The target is a DUF6950 domain-containing protein from Alphaproteobacteria.

Target sequence: MSSELARDYVALVELIEARMRAPFAWGKRANDCVSFFGAAILAQTGVDRLADLPDWTTQRGALRVLKGLGGLEAAVDGVLTSVPLALAARGDGGLVSTATGPAVMVIEGATLVGPGPAGLVRLPRAAMLRAWSAAG

Starting minibinder sequence: KLSDEEVDEIFNKAMEIPRNKTAEELDEKDLAVFREVLRVSKEEGLTGSFYIFQDEDKVLERLKQ

The two are predicted to dock like this:
């Protein structure tokens, strides 16, 4: 849409490359799946979608912030527009199911990417259950 | 019920399980850790994830058994 933010895919690639071997770390400005997705949105659009959230330093703290927003899906719905899976583009966010609950990952192309303990980990794009435009 | 420290301790156990394990390589001790995390998460209303296994769909299936 004409009101959607322009996307800087070079900045997205640079972020992914910078985080390729970065260790996982809890925190709004660190390197967990929420903060990584927030950083990806910021890199692409210049918009800090996490600005109004409190910081967190533990898994428990992060999940309490999400609980206060109604869960991960509701939190993302509150700041980004849901898009059909077939139309989700590089740099958009994708919901996946994991062993310990839902997670959000960044669409890289044929893969989804998110932070793991010793660097980025990937799942196939087909694992995505829902998608949201990073542009808003 | 559980203290913040007790919740953190349970969550941290799962963080220590290697992500390069396949679903077949997770032993019963590993699965018990993930089941405990799921139980505590449900009781505390703290659901969501941040670390991802290579074959998550197979891991999820094993946890349901």
């Amino acid at each position: 849409m004409s009101s959607e933010l322009a996307r800087d895919y070079v900045a997205l690639v640079e972020l992914i490359e910078a985080r390729m071997r970065a260790p996982f770390a809890w925190g709004k400005r660190a390197n967990d799946c929420v903060s990584f997705f927030g950083a990806a949105i910021l890199a692409q659009t210049g918009v800090d979608r996490l600005a109004d959230l409190p910081d967190w330093t533990t898994q428990r703290g992060a999940l309490r912030v999400l609980k206060g927003l109604g869960g991960l899906e509701a939190a993302v719905d509150g700041v980004l527009t849901s898009v059909p899976l077939a139309l989700a583009a590089r740099g958009d966010g994708g919901l996946v199911s994991t062993a310990t609950g839902p997670a959000v990952m960044v669409i890289e192309g044929a893969t989804l990417v998110g932070p793991g303990p010793a660097g980025l980990v990937r799942l196939p794009r087909a694992a995505m259950l829902r998608a949201w435009s990073a542009a808003g | 019920k559980l203290s913040d420290e007790e919740v953190d301790e349970i969550f941290n156990k799962a963080m220590e399980i290697p992500r390069n394990k396949t679903a077949e390589e997770l032993d019963e001790k590993d699965l018990a850790v993930f089941r405990e995390v799921l139980r505590v998460s449900k009781e505390e209303g703290l659901t969501g994830s941040f670390y991802i296994f290579q074959d998550e769909d197979k891991v999820l299936e094993r946890l349901k058994q």

Every structure and binding effect described here is predicted by computer rather than measured.

The first variant changes the binder's G to N at position 45, E to Y at position 56 and D to E at position 57. Loop residue G45 only grazes target K67. In helix 3, E56 rests against target T98 and hydrogen-bonds to the backbone of A99, while D57 has no steady partner. The variant is predicted to perform far worse than the start, which remains the running best. No reliable binding arrangement emerges. Losing E56's hydrogen bond may contribute, but the three effects cannot be separated.

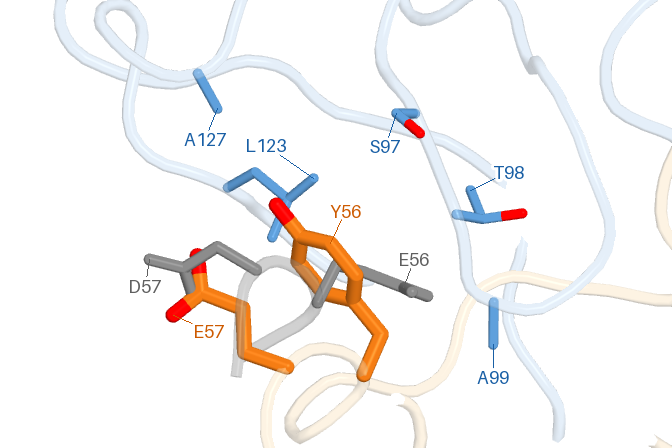
E to Y at position 56 and D to E at position 57 near target T98, A99 and L123, with old side chains gray, new ones orange and target residues blue. Dashes in these pictures mark polar contacts in a single prediction; the text follows the consensus of the predictions, so the two can differ.

Next come L to K at position 46, Y to F at position 51 and E to D at position 56. In the binder's loop, L46 leans on target L63 and R64, and Y51 brushes target Q59, T98, T100 and P115. This binder likely ranks far below the running best, and its placement is uncertain. Lysine could be repelled by target R64, while aspartate may be too short to keep E56's hydrogen bond.

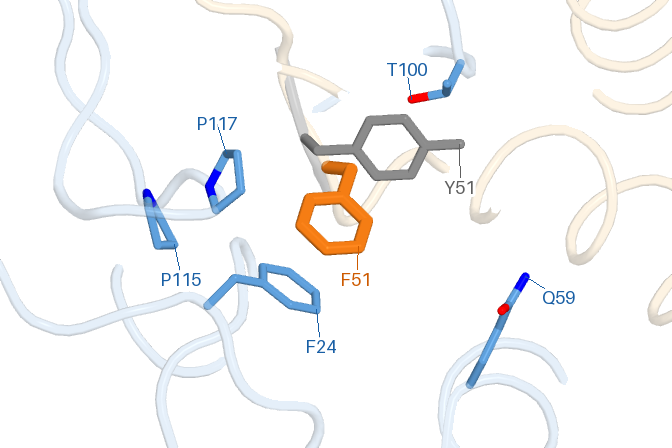
Y to F at position 51, near target F24, Q59, T100 and P115.

Another variant combines V to I at position 7, L to E at position 46 and L to R at position 60. On the target, the old valine touches R60, the first leucine L63 and R64, and the second A99. The model has it engaging less strongly than the running best, without a dependable structure. Both charged replacements at position 46 accompany a setback, suggesting a preference for hydrophobic contact, though neither is tested alone.

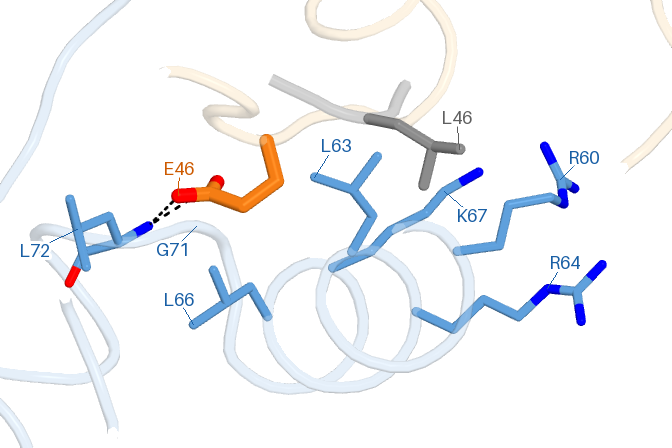
L to E at position 46, near target L63, R64 and K67.

Now take D to Y at position 4, R to M at position 19 and F to I at position 50. Binder D4 forms salt bridges with target R60 and R64, R19 touches target P117, and F50 nestles among target F24, W26, C33 and Q59. Predicted binding is much worse, with no clear docking position. Removing an acid from a basic patch and a ring from an aromatic one could each be costly.

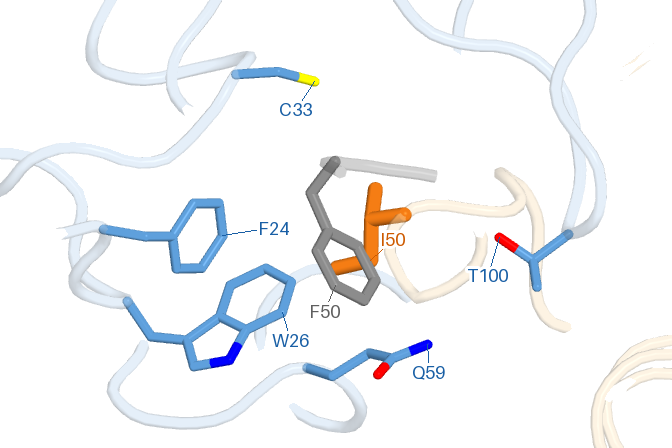
F to I at position 50, overlaid on the earlier design's pose beside target F24, W26, C33 and Q59.

A single change, F to D at position 11, replaces a helix 1 ring lying against target Q59, R60 and L63. It is expected to make the binder less sticky toward the target. The new contacts are unresolved, but a small charged group probably cannot cover target L63 as phenylalanine does, even with an arginine nearby to attract it.

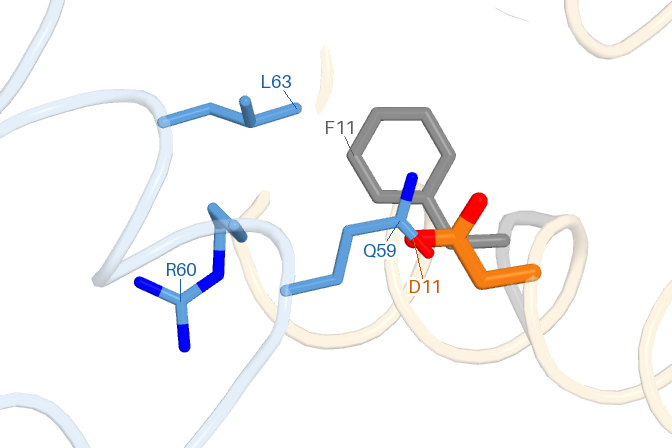
F to D at position 11, overlaid on the earlier pose beside target Q59, R60 and L63.

G to W at position 45 alters the loop residue that skims target K67. In the prediction, this variant performs far worse than the running best, still the starting design, and finds no convincing fit. Glycine allows backbone bends that other residues resist, which could account for the results with both tryptophan and asparagine here.

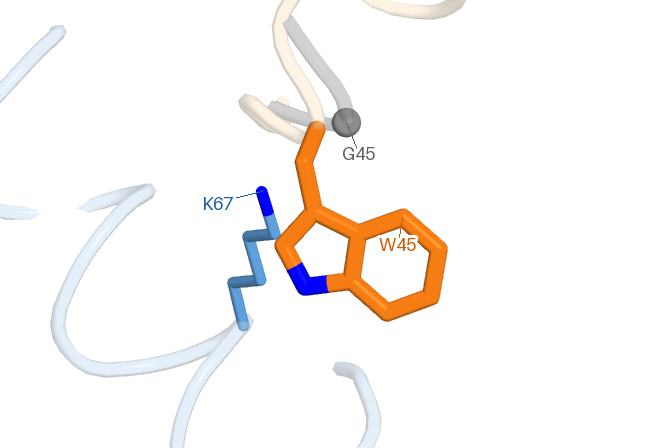
G to W at position 45, overlaid on the earlier pose beside target K67.

Farther along the loop, F to M at position 53 replaces a ring that makes only glancing contact with target L123. With this change, the binder likely ranks far above the running best, and it takes over that role.

M53 itself just brushes target P117 and V121. Over in helix 1, binder D4 trades its contact and salt bridge with target R60 for packing against R64 and a salt bridge to K67. Binder D8 gains a salt bridge to target R64, and V7 loses touch with target R60. Methionine's own contacts don't explain the gain; perhaps its flexibility lets the whole binder settle differently.

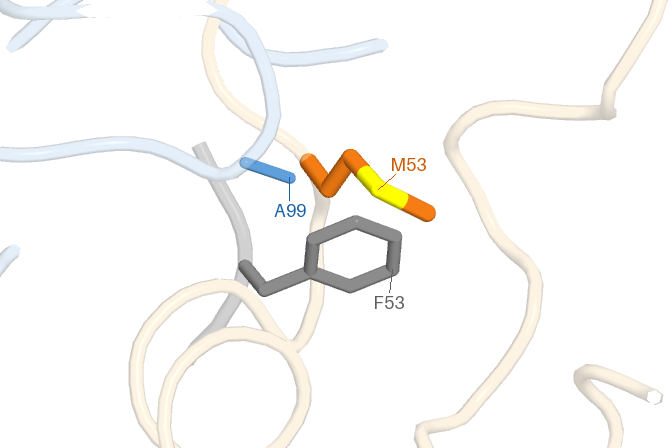
F to M at position 53, with target A99.

With M53 carried forward, the next changes are F to Y at position 11, A to M at position 14 and Y to F at position 51. Binder F11 now touches target L63 and has a backbone hydrogen bond with Q59. Binder A14 grazes target T100, and Y51 lies against target F24, W26 and T100. The variant is computed to engage far less strongly than the running best.

Y11 contacts target Q59, R60 and L63, and M14 reaches target T100, but F51 keeps only target F24. The newly gained salt bridges vanish as binder D4 returns to target R60. That reversal may matter, though no one change can be blamed.

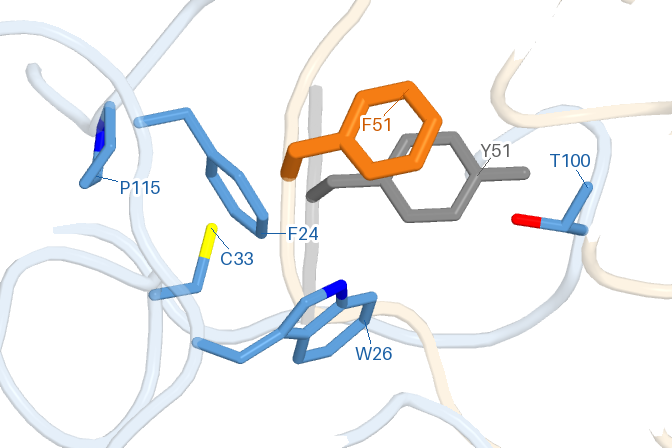
Y to F at position 51, among target F24, W26, C33 and T100.

The following variant has F to Q at position 11, S to Y at position 49 and L to M at position 60. Binder F11 meets target Q59 and L63, and L60 meets target S97 and T98. Binder S49 hugs target T100 and G101, hydrogen-bonding to T100 and, backbone to backbone, to P102. Expected binding is far worse, and the complex is poorly defined. Tyrosine may simply be too big for serine's snug spot.

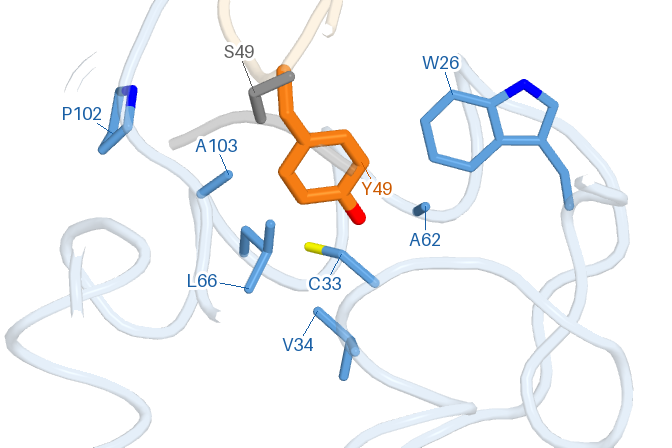
S to Y at position 49, with target W26, C33, V34 and P102.

I to E at position 52 changes a loop residue tucked against target C33, M105 and V121. The modelled binder becomes much less sticky and has no trustworthy placement. A likely reason is the cost of pulling a charge out of water and into a hydrophobic patch.

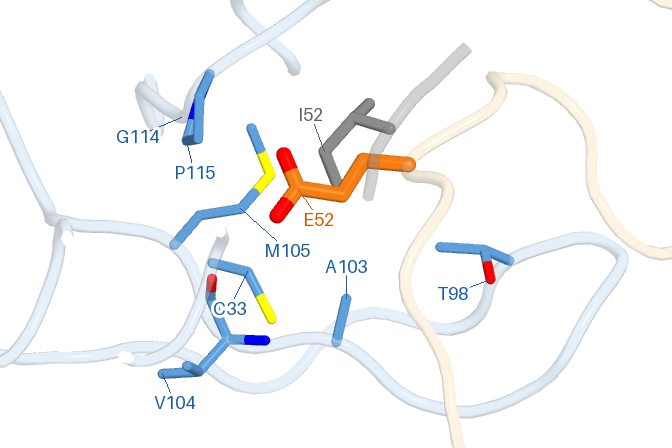
I to E at position 52, near target C33, M105 and G114.

Next are F to I at position 11, V to M at position 37 and E to R at position 44. Binder F11 sits on target L63, while in helix 2, V37 touches target T100 and E44 scarcely reaches target K67. Predicted performance falls far below the running best, with no settled structure. Arginine could repel K67, methionine could crowd T100, or the missing ring could be responsible.

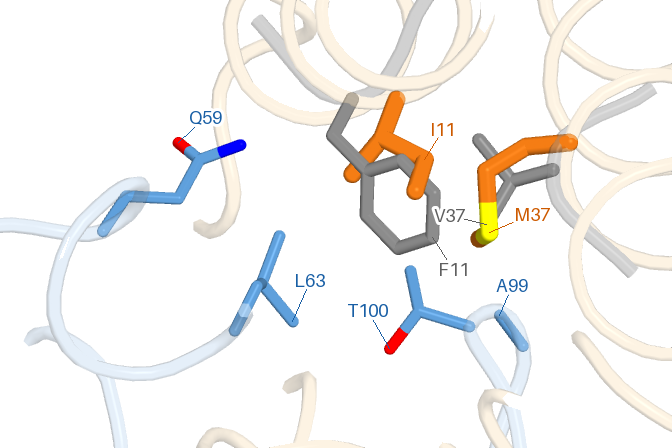
F to I at position 11 and V to M at position 37, with target Q59, L63, A99 and T100.

F to N at position 11 changes only that ring beside target Q59 and L63. The binder likely ranks far below the running best. Yet N11 keeps both the backbone hydrogen bond with Q59 and the contact with L63, so the contacts alone don't explain the drop. Phenylalanine's size, shape and lack of polar groups may all count, which would fit the other replacements here.

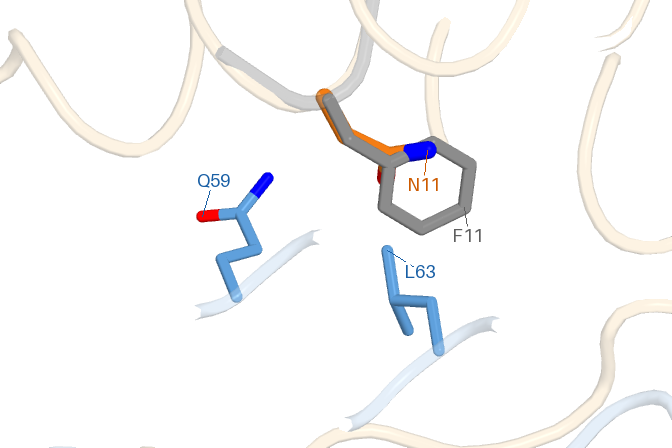
F to N at position 11, beside target Q59 and L63.

Then come M to F at position 15, I to L at position 52 and L to I at position 63. Binder M15, in helix 1, touches target W26 and Q59, and I52 touches target C33, M105 and V121. The binder's own L63, in helix 3, meets target A99. The variant is predicted to engage more strongly than the running best, and all three changes are carried forward.

F15 now lies against target F24 and W26, L52 adds target G114 to the earlier contacts, and I63 stays on target A99. Binder R19 lets go of target F24, and L60 of target T98. Ring-against-ring packing and a better-shaped side chain at position 52 plausibly outweigh those losses, but the credit belongs to the set.

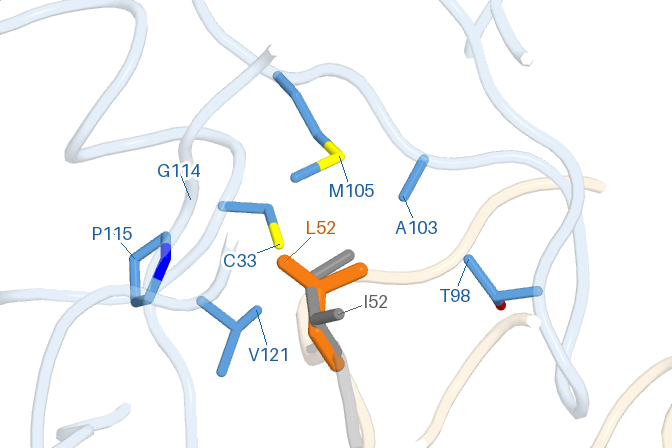
I to L at position 52, among target C33, M105, G114 and V121.

Built on that design, the next variant has D to W at position 8, F to W at position 15 and S to Q at position 49. On the target, the aspartate pairs with R60 and R64, the phenylalanine meets F24 and W26, and the serine holds the loop from T100 to P102. Computed binding is far worse, with no reliable arrangement. Tryptophan cannot make D8's salt bridges, and all three larger side chains could crowd the interface.

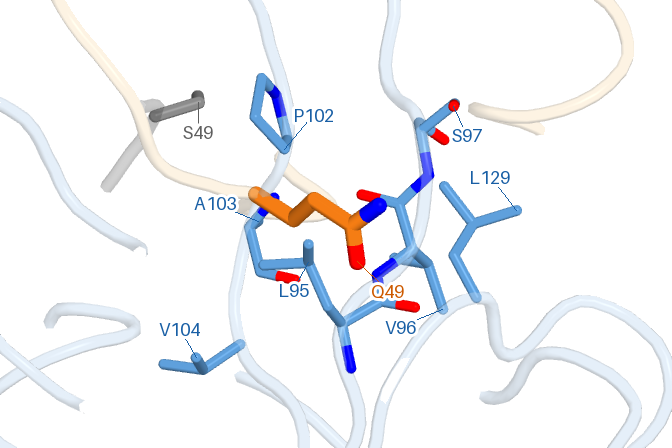
S to Q at position 49, overlaid on the earlier pose near target S97, P102 and A103.

Within the loop, another variant makes S to T at position 49, Y to R at position 51 and L to V at position 52. Binder S49 hydrogen-bonds to target T100, Y51 covers target F24, W26 and T100, and L52 fills the patch around target M105. The binder is expected to be much less sticky, and its contacts cannot be assigned. Threonine's extra methyl, arginine's charge and valine's shorter reach are all possible causes.

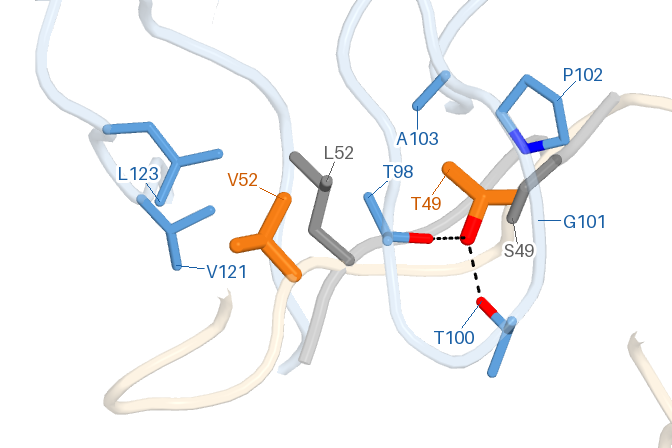
S to T at position 49 and L to V at position 52, with target T100, G101, P102 and V121.

F to H at position 50 swaps a ring now surrounded by target W26, D32, V34, W56, A62 and L66, at a residue whose backbone hydrogen-bonds to that of target C33. The variant is predicted to perform far worse than the running best, with no firm docking position. Like isoleucine earlier, the smaller, more polar histidine probably cannot fill this mostly hydrophobic pocket as phenylalanine does.

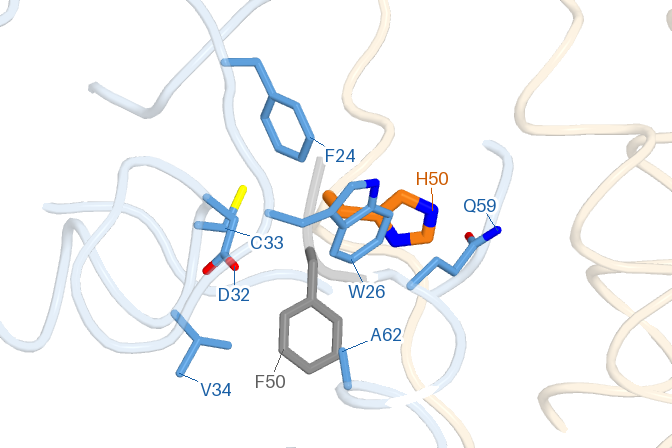
F to H at position 50, overlaid on the earlier pose among target W26, D32, C33, V34 and A62.

E to F at position 56 replaces the glutamate that rests on target T98 and L123 and hydrogen-bonds to the backbone of A99. This binder likely ranks far below the running best, and its position on the target is unclear. A phenylalanine side chain cannot make that bond. Together with the tyrosine and aspartate variants, this suggests the site needs both glutamate's reach and its hydrogen-bonding tip.

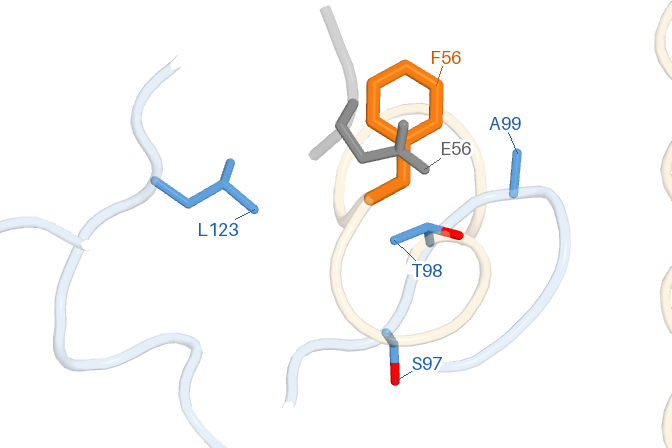
E to F at position 56, overlaid on the earlier pose beside target T98, A99 and L123.

The best design overall combines M to F at position 15, I to L at position 52, F to M at position 53 and L to I at position 63. It is predicted to bind far better than the start, with a confidently modelled interface.

Final sequence: KLSDEEVDEIFNKAFEIPRNKTAEELDEKDLAVFREVLRVSKEEGLTGSFYLMQDEDKVLERIKQ

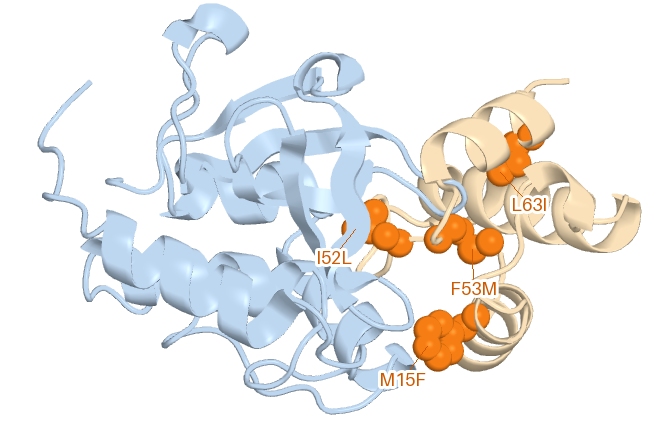
The final complex, with the target pale blue, the binder pale orange and side chains that differ from the start as orange spheres.

Against this target, the predictions favor a closely fitted binder loop. That means a small hydrogen-bonding serine at 49 against target T100 to P102, phenylalanine at 50 in the pocket lined by target W26, V34 and W56, and tyrosine at 51 beside target F24 and W26. Position 52 suits leucine or isoleucine against target C33, M105 and V121. Methionine in place of phenylalanine at 53 is the one gain traced to a single change, despite making little contact.

Around that loop, the predictions favor acids at binder positions 4 and 8 facing target R60, R64 and K67, phenylalanines at 11 and 15 on target L63 and the F24 and W26 pair, and glutamate at 56 reaching the backbone of target A99. Hydrophobic binder residues at 34, 37, 38 and 63 cover target A99 and T100.

They disfavor polar replacements at 11 and 50, a negative charge at 52, an aromatic ring at 56 and giving up glycine at 45. Enlarging serine 49 or putting a charge at 46 also looks risky, though that evidence comes only from combined changes.